Antibody Fv design against the RecR Toprim domain

The binder covered a leucine-rich surface formed by two helices and an adjoining loop in the Toprim domain of recombination protein RecR from Carboxydothermus hydrogenoformans. All structures and binding effects here were predicted by a model, and experiments might show otherwise.

Target sequence: RLLMVVEEAKDVAAMERTGSFNGIYHVLHGVLSPIKGIGPEDLKVRELLLRLSREPVEEIIIATNPTVEGEATAMYLASLLKPLNFKVTRIAHGLP

Starting Fv: VH: QITLKESGPTLVKPTQTLTLTCTFSGFNFYTDGVLLSWIRQPPGKALEWLASIHMEVLKLYNPSLKSRLTVTKDTSKNQVVLTMTNMDPVDTATYYCARKDPNDDVYWGQGTLVTVSS VL: DIQMTQSPSSLSTSVGDRVTITCRASQDISNKLAWYQQKPGKAPKLLIYDASTLQSGVASRFSGSGSGTDFTFTISSLQPEDVATYFCQQQYTPHTTFGQGTKLEIK

Backbone model:
Amino acid sequence: RLLMVVEEAKDVAAMERTGSFNGIYHVLHGVLSPIKGIGPEDLKVRELLLRLSREPVEEIIIATNPTVEGEATAMYLASLLKPLNFKVTRIAHGLP
Amino acid sequence: QITLKESGPTLVKPTQTLTLTCTFSGFNFYTDGVLLSWIRQPPGKALEWLASIHMEVLKLYNPSLKSRLTVTKDTSKNQVVLTMTNMDPVDTATYYCARKDPNDDVYWGQGTLVTVSS
Amino acid sequence: DIQMTQSPSSLSTSVGDRVTITCRASQDISNKLAWYQQKPGKAPKLLIYDASTLQSGVASRFSGSGSGTDFTFTISSLQPEDVATYFCQQQYTPHTTFGQGTKLEIK
Repeated sequence: RLLMVVEEAKDVAAMERTGSFNGIYHVLHGVLSPIKGIGPEDLKVRELLLRLSREPVEEIIIATNPTVEGEATAMYLASLLKPLNFKVTRIAHGLP
Repeated sequence: QITLKESGPTLVKPTQTLTLTCTFSGFNFYTDGVLLSWIRQPPGKALEWLASIHMEVLKLYNPSLKSRLTVTKDTSKNQVVLTMTNMDPVDTATYYCARKDPNDDVYWGQGTLVTVSS
Repeated sequence: DIQMTQSPSSLSTSVGDRVTITCRASQDISNKLAWYQQKPGKAPKLLIYDASTLQSGVASRFSGSGSGTDFTFTISSLQPEDVATYFCQQQYTPHTTFGQGTKLEIK
């Protein structure tokens, strides 16, 4: 089962309109931003981990936007998840 | 320096519940992004992964043993606890806790032998 | 579950000889394979991860290769202190599994 991690709820709608993804979504409700004071505890990271405990996820696709904050968030999540041996990939495309 | 030490009973009777504690030091369980795992080795046999815990909320279990296993973390202590119900003589093994971090650094405790007999 | 099958189950050879141990996965695991050394009464010691990457502090006589389903562990010149049991481990899925082990002895 594929899990796509997105920044905002609107990103789910945008991806669903493409019809190109068949899996489940996790919405972080933001990105890491030192300037705005947004850290991991302000994002739905705990909820992501709880979901991974409960659902049979084979691959995690990190689909934060290709911005400085989006890439930083992707790097944080990849590092956090690496010891767990999940397949973690980064989406290459911009906004649909 | 990173240390891990398993503690608990060395002898358990069939049907009893085993409780093992992994006491650790030298790293921050939450901020260092570590995975702590319980792995056992029956005498003369292969290692078998039992359970893992990450950030106290992500818990993974060996599917063949899932109904018998619970792994927990006490937020106030550097301890991870494994509970295994309905012990049987075939569960006789050395039980290890091990930790892995994002840099592929792996540390094992010394292990504790648990014998299950009547 | 991904089964890991090691060969041989035991091996007896001389100091200075080249040692080769193989591990086969029941499905493609990319390069996500580790090799461990275990001496009697001791915890496993990680030697190699990602099929070929030597763990820090591990002697250069140890090496690994392979990808997909077939993996090889090599000791280029056996030393007396290398007497141990060697295991492979797949790290491709969160439900990690181990090979049965290869017991290495000196003639």

Binder residues are marked HC (heavy chain) or LC (light chain), and unmarked residues belong to the target. Numbering runs sequentially along each chain. At the start, the second HC loop lay across the helical residues Leu49, Leu50, Leu52 and Leu80, while the other HC loops and the third LC loop met the stretch from Lys82 to Phe86.

The first mutant changed HC histidine 54 to leucine, HC leucine 58 to aspartate and HC lysine 100 to arginine. The histidine had hydrogen-bonded to the Leu80 backbone, the leucine had rested against Leu49, Leu52 and Leu84, and the lysine had engaged Pro83 and Asn85. It scored far below the starting design and could not be placed reliably. Burying a carboxylate among leucines was a likely cause.

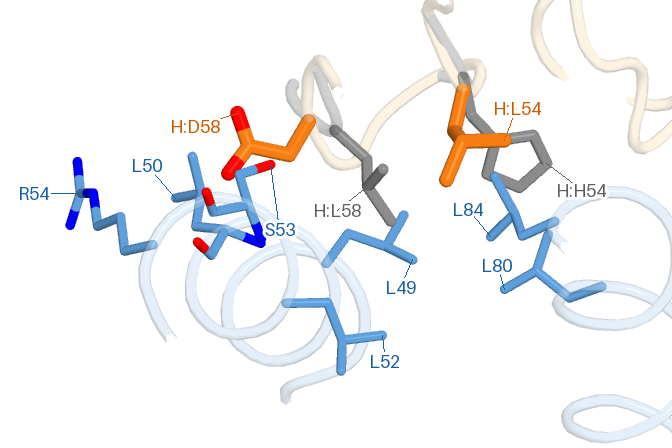
HC histidine 54 to leucine and HC leucine 58 to aspartate, overlaid on the earlier pose near Leu49, Leu52 and Leu84, with old side chains gray, new ones orange and target residues blue. Dashes in these pictures mark polar contacts in a single prediction; a bond that most other predictions lack is treated as absent in the text.

The next combined HC glycine 33 to alanine, HC leucine 35 to asparagine and HC aspartate 101 to glycine. The leucine had leaned on Pro83 and Leu84, and the other two had grazed Pro83. The calculation favored this mutant, which became the current lead. HC Asn35 kept the packing and hydrogen-bonded to the Pro83 backbone, HC Ala33 edged toward Ser79 and Leu80, and HC Leu60 now met Phe86. Any of these could have helped.

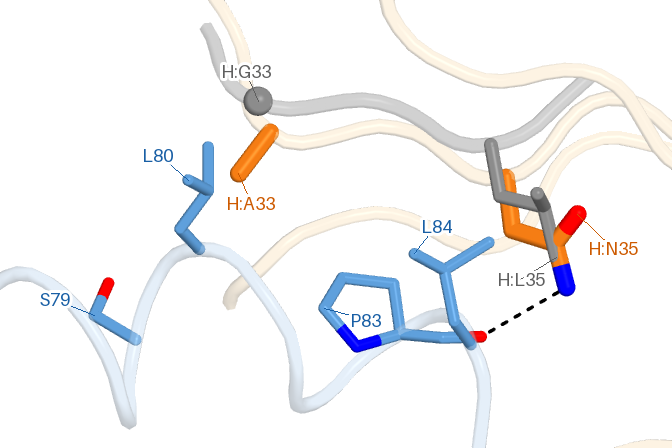
HC leucine 35 to asparagine and HC glycine 33 to alanine, beside Ser79, Leu80 and Pro83.

HC lysine 59 to histidine came with HC proline 102 to tryptophan and LC glutamine 91 to leucine. The lysine's backbone had bonded to Ser53, the proline had brushed Lys82 and Pro83, and the glutamine had skimmed Asn85. These changes were expected to reduce affinity sharply. No dependable pose emerged, perhaps because the bulky tryptophan reshaped its loop or the lysine was needed.

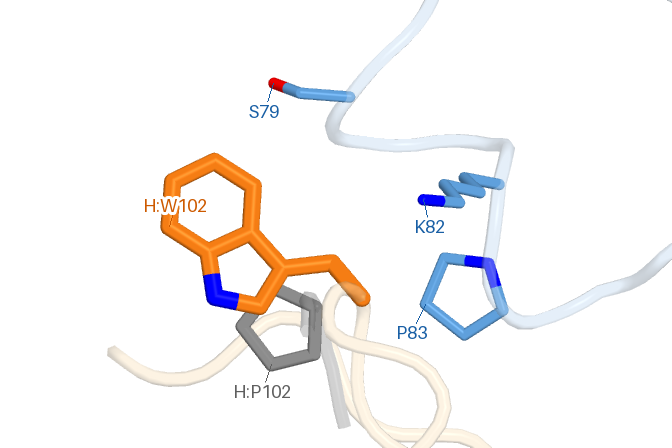
HC proline 102 to tryptophan, near Ser79, Lys82 and Pro83.

Another mutant returned HC asparagine 35 to leucine and changed HC histidine 54 to phenylalanine. The asparagine had bonded to Pro83, and the histidine had contacted Leu49 and Leu84. It scored about level with the current lead, which was kept. The hydrogen bond disappeared while the phenyl ring added packing on Leu80, so the effects may have cancelled.

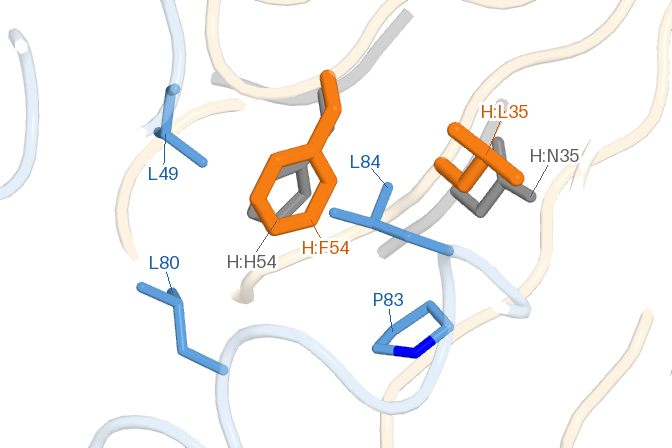
HC histidine 54 to phenylalanine and HC asparagine 35 to leucine, with Leu49, Leu80 and Pro83.

HC leucine 60 to phenylalanine, HC glycine 101 to tyrosine and LC proline 94 to asparagine followed. The leucine had touched Phe86, the glycine had bordered Pro83, and the proline had covered Asn85 and Phe86. The calculation strongly disfavored the set. LC Asn94 bonded to the Asn85 backbone but left Phe86, and the bonds from HC Asn35 to Pro83 and HC Val57 to Ser53 were lost, suggesting a shifted fit.

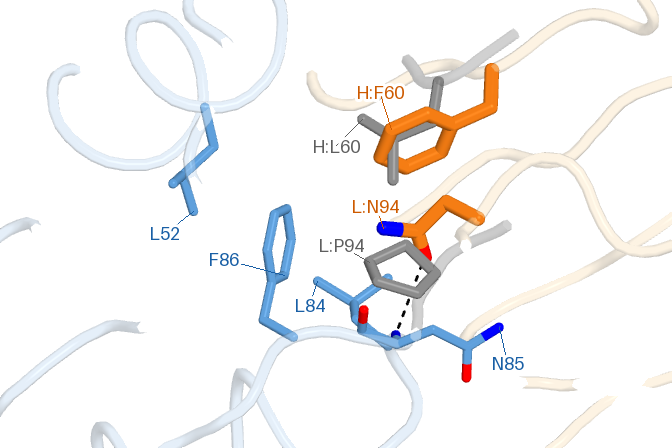
LC proline 94 to asparagine and HC leucine 60 to phenylalanine, around Asn85 and Phe86.

The next changes were HC valine 57 to glutamate, HC leucine 58 to glutamine and LC threonine 93 to glutamine. The valine had sat against Arg46, Leu49 and Leu50, the leucine against Leu49, Leu52 and Leu84, and the threonine loosely by Asn85. Predicted affinity fell steeply, with no convincing pose. Polar side chains probably suited the leucine patch poorly, even with Arg46 nearby.

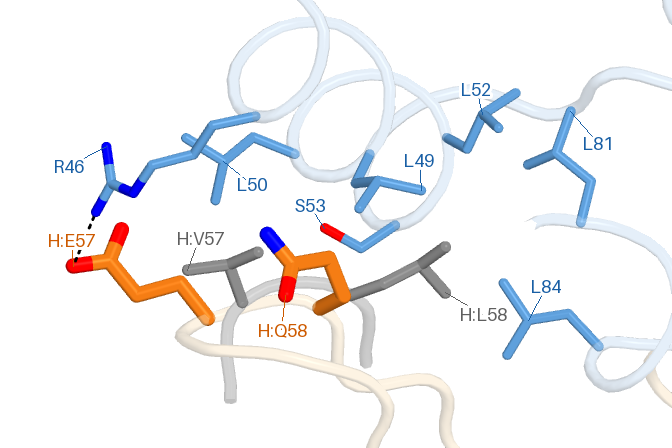
HC leucine 58 to glutamine and HC valine 57 to glutamate, facing Arg46, Leu49 and Leu52.

HC valine 34 to aspartate, HC lysine 59 to glutamine and LC proline 94 to serine replaced residues that had, respectively, grazed Pro83, bonded to Ser53 and covered Asn85 and Phe86. The mutant scored far below the current lead. Its placement was uncertain, so contacts could not explain why, though serine offers less nonpolar surface than proline.

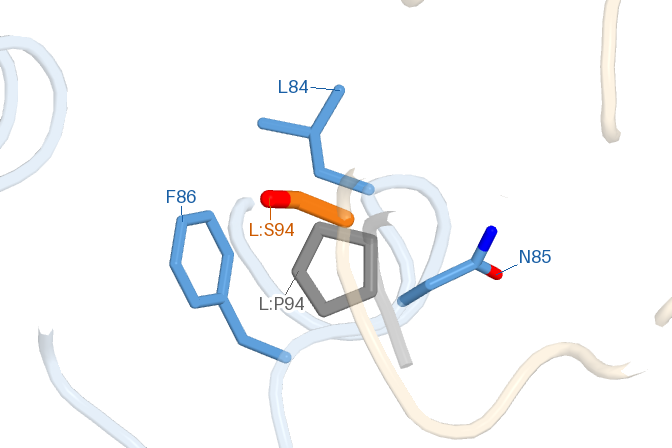
LC proline 94 to serine, beside Leu84, Asn85 and Phe86.

HC glycine 101 to methionine was combined with LC glutamine 91 to asparagine and LC proline 94 to tryptophan. Of the old residues, only the proline had made firm contact, on Asn85 and Phe86. The combination was disfavored by the calculation. The tryptophan reached Pro56 and Phe86, and both new LC residues hydrogen-bonded to Asn85, but HC Asn35 lost Pro83 and HC His54 lost Leu49. The LC gains apparently came at the HC's expense.

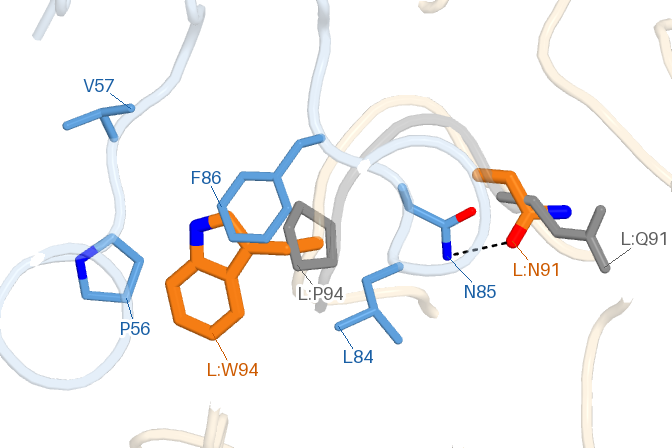
LC proline 94 to tryptophan and LC glutamine 91 to asparagine, near Pro56, Asn85 and Phe86.

Next came HC lysine 59 to aspartate, HC glycine 101 to aspartate and LC tyrosine 92 to methionine. The lysine had bonded to Ser53, while the glycine had lain lightly on Pro83 and the tyrosine on Asn85 and Lys87. A large drop in affinity was expected, and no pose was trustworthy. The charge reversal at HC 59 was one suspect, since the starting design had accommodated HC Asp101.

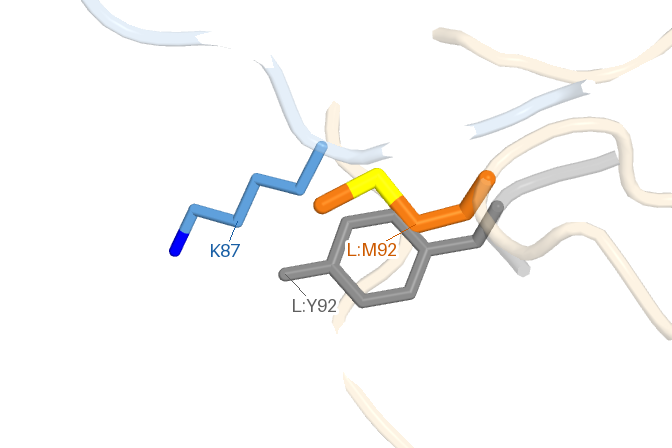
LC tyrosine 92 to methionine, next to Lys87.

HC lysine 59 to leucine, LC threonine 93 to serine and LC proline 94 to serine altered a partner of Ser53 and two neighbors of Asn85. This mutant was heavily disfavored and found no clear position on the target. Losing the proline's rigid ring may have loosened the LC loop, but its effect could not be separated from the others.

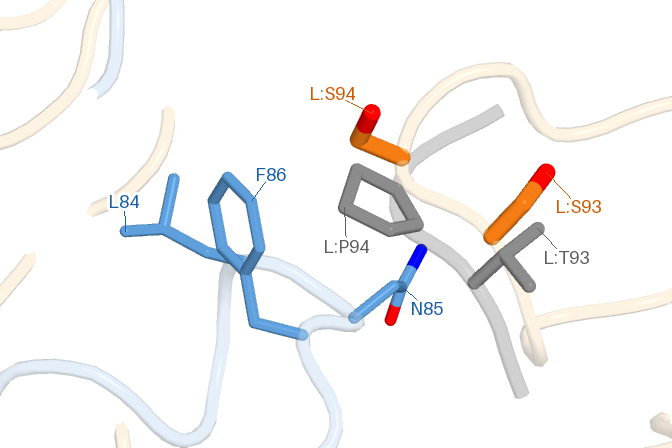
LC proline 94 to serine and LC threonine 93 to serine, by Asn85 and Phe86.

Another mutant carried HC histidine 54 to alanine, HC lysine 100 to arginine and LC glutamine 91 to arginine. The histidine had contacted Leu49 and Leu84, the lysine had engaged Pro83 and Asn85, and the glutamine had just reached Asn85. It scored above the current lead and replaced it. HC Arg100 kept the lysine's contacts and bonded to the Pro83 backbone as HC Asn35 let go. HC Leu60 gained Leu84 and HC Pro102 gained Ser79, although the salt bridge from HC Asp104 to Lys82 was lost. Arginine's ability to donate several hydrogen bonds may have contributed, as may the room left by alanine.

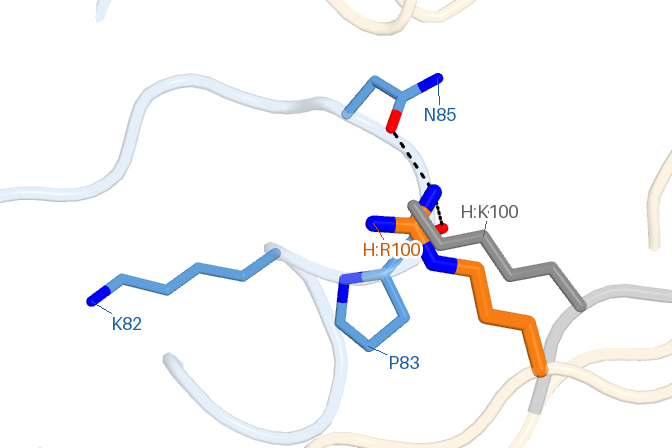
HC lysine 100 to arginine, with Lys82, Pro83 and Asn85.

HC alanine 33 to leucine was paired with HC glycine 101 to aspartate. The alanine had come to rest on Ser79, and the glycine had hardly met Pro83. The pair was expected to enhance affinity and was carried forward. HC Leu33 spread across Tyr76, Ser79 and Leu80, whereas the aspartate stayed peripheral. LC Arg91 settled on Asn85, and HC Arg100 lost its bond to Pro83. Broader nonpolar coverage of the helix seemed the likeliest benefit.

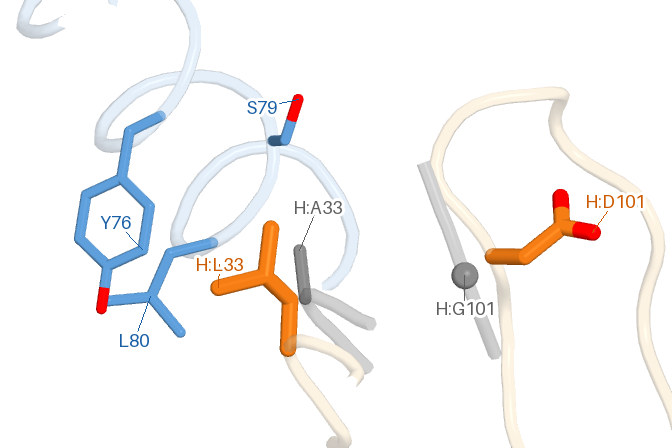
HC alanine 33 to leucine and HC glycine 101 to aspartate, with Tyr76, Ser79 and Leu80.

HC leucine 58 to isoleucine, HC arginine 100 to asparagine and HC aspartate 101 to asparagine came next. The leucine had nestled among Leu49, Leu52, Ser53, Leu84 and Phe86, the arginine had held Pro83 and Asn85, and the aspartate had skirted Pro83. The mutant scored below the current lead. Isoleucine missed Leu52 and Ser53, and HC Asn100 made no bond to Asn85, suggesting that both shape and reach mattered.

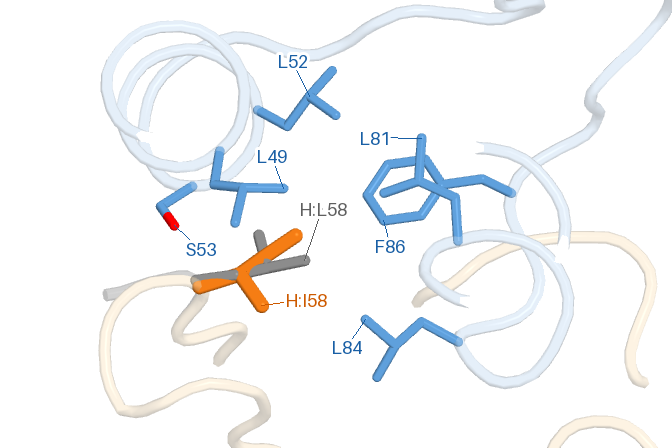
HC leucine 58 to isoleucine, among Leu49, Leu52, Leu84 and Phe86.

HC alanine 54 to phenylalanine and LC arginine 91 to leucine replaced a faint contact with Leu80 and Leu84 and a firmer one with Asn85. The calculation disfavored them by a wide margin. The ring pressed on Leu49, Leu80 and Leu84, but HC Leu33 lost Tyr76, HC Met55 lost Leu80 and HC Leu58 lost Phe86. Phenylalanine had been tolerated here earlier, so either it crowded this newer interface or the LC arginine mattered.

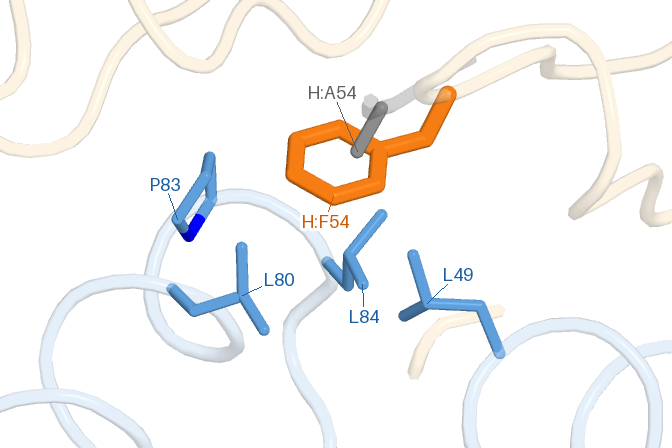
HC alanine 54 to phenylalanine, against Leu49, Leu80 and Leu84.

HC valine 57 to tyrosine joined HC arginine 100 to methionine and LC proline 94 to leucine. The valine had touched Arg46, Leu49 and Leu50, and the other two had flanked Asn85. Affinity was expected to fall greatly. Tyrosine gave up Leu49 and methionine made no hydrogen bond to Asn85, both plausible costs, while leucine retained the proline's partners.

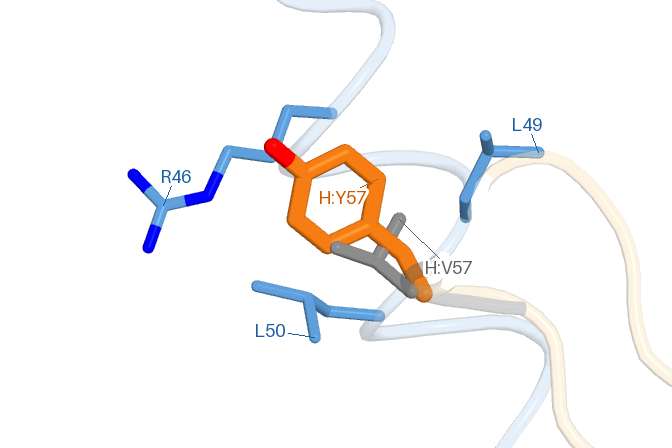
HC valine 57 to tyrosine, near Arg46, Leu49 and Leu50.

HC lysine 59 to asparagine, LC tyrosine 92 to lysine and LC proline 94 to alanine were tried together. The lysine had bonded to Ser53, the tyrosine had brushed Asn85, and the proline had lain on Asn85 and Phe86. The mutant scored far below the current lead. Without a credible pose, the cause remained unresolved.

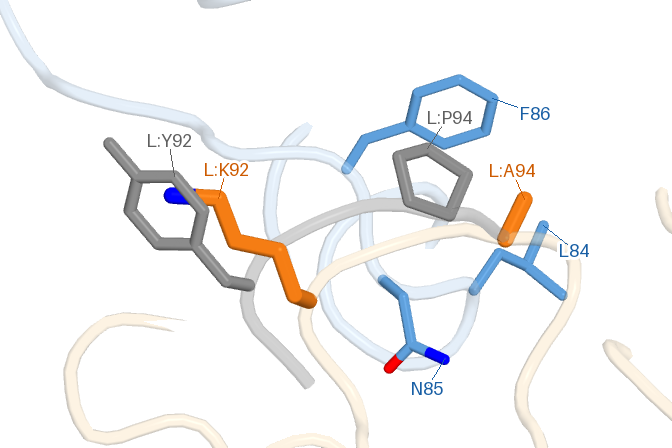
LC proline 94 to alanine and LC tyrosine 92 to lysine, beside Asn85 and Phe86.

HC arginine 100 to tyrosine and LC arginine 91 to tryptophan replaced a hydrogen-bond partner and a packing partner of Asn85. This pair was strongly disfavored. Tyrosine kept Pro83 but lost the bond, and tryptophan scarcely reached Asn85. Rigid aromatic rings probably matched that polar side chain less well than flexible arginines.

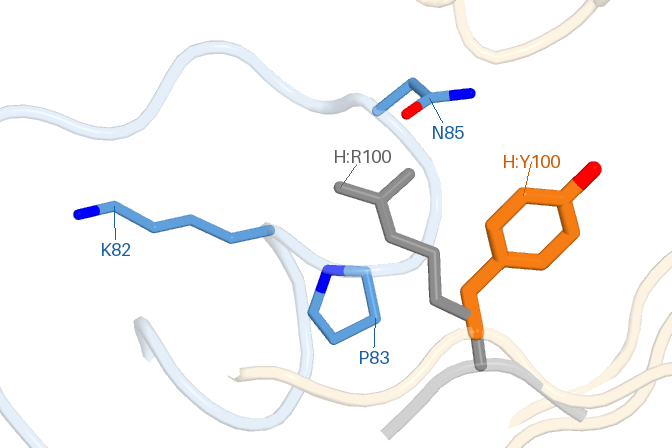
HC arginine 100 to tyrosine, near Lys82, Pro83 and Asn85.

The best design came from the twelfth mutant and scored far above the start. It carried HC Leu33, HC Asn35, HC Ala54, HC Arg100 and LC Arg91, with HC Asp101 restored.

Final Fv: VH: QITLKESGPTLVKPTQTLTLTCTFSGFNFYTDLVNLSWIRQPPGKALEWLASIAMEVLKLYNPSLKSRLTVTKDTSKNQVVLTMTNMDPVDTATYYCARRDPNDDVYWGQGTLVTVSS VL: DIQMTQSPSSLSTSVGDRVTITCRASQDISNKLAWYQQKPGKAPKLLIYDASTLQSGVASRFSGSGSGTDFTFTISSLQPEDVATYFCQQRYTPHTTFGQGTKLEIK

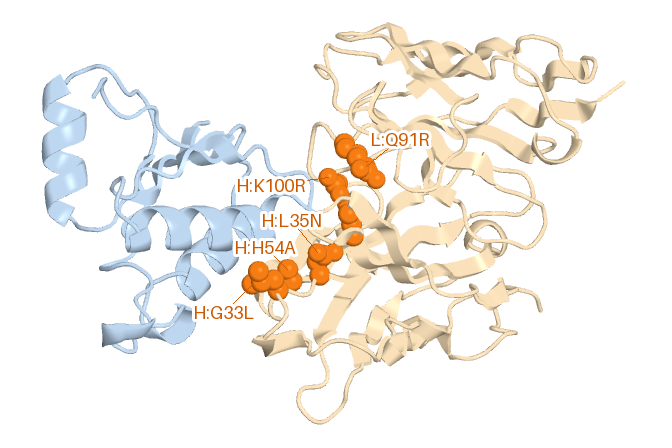
The final complex, with the target pale blue, the binder pale orange and side chains that differ from the start as orange spheres.

Overall, the predictions favored aliphatic side chains over the helices: HC Leu33 on Tyr76 and Leu80, and HC Met55, HC Val57 and HC Leu58 around Leu49, with backbone hydrogen bonds to Ser53. Along the target loop, they favored HC Asn35 by Leu84, a long hydrogen-bond donor at HC 100 for Asn85, arginine at LC 91, and HC Leu60 and LC Pro94 against Phe86. Alanine sufficed at HC 54.

The predictions disfavored mutants with polar residues at HC 57 and HC 58, or with aromatic rings in place of the two arginines. Every mutant that replaced HC Lys59 or LC Pro94 also scored lower, although the lysine's backbone contact did not explain this. Because changes always came in groups, these preferences were inferences. New contacts alone did not ensure a better prediction, and the favored designs added theirs while keeping the leucine patch covered.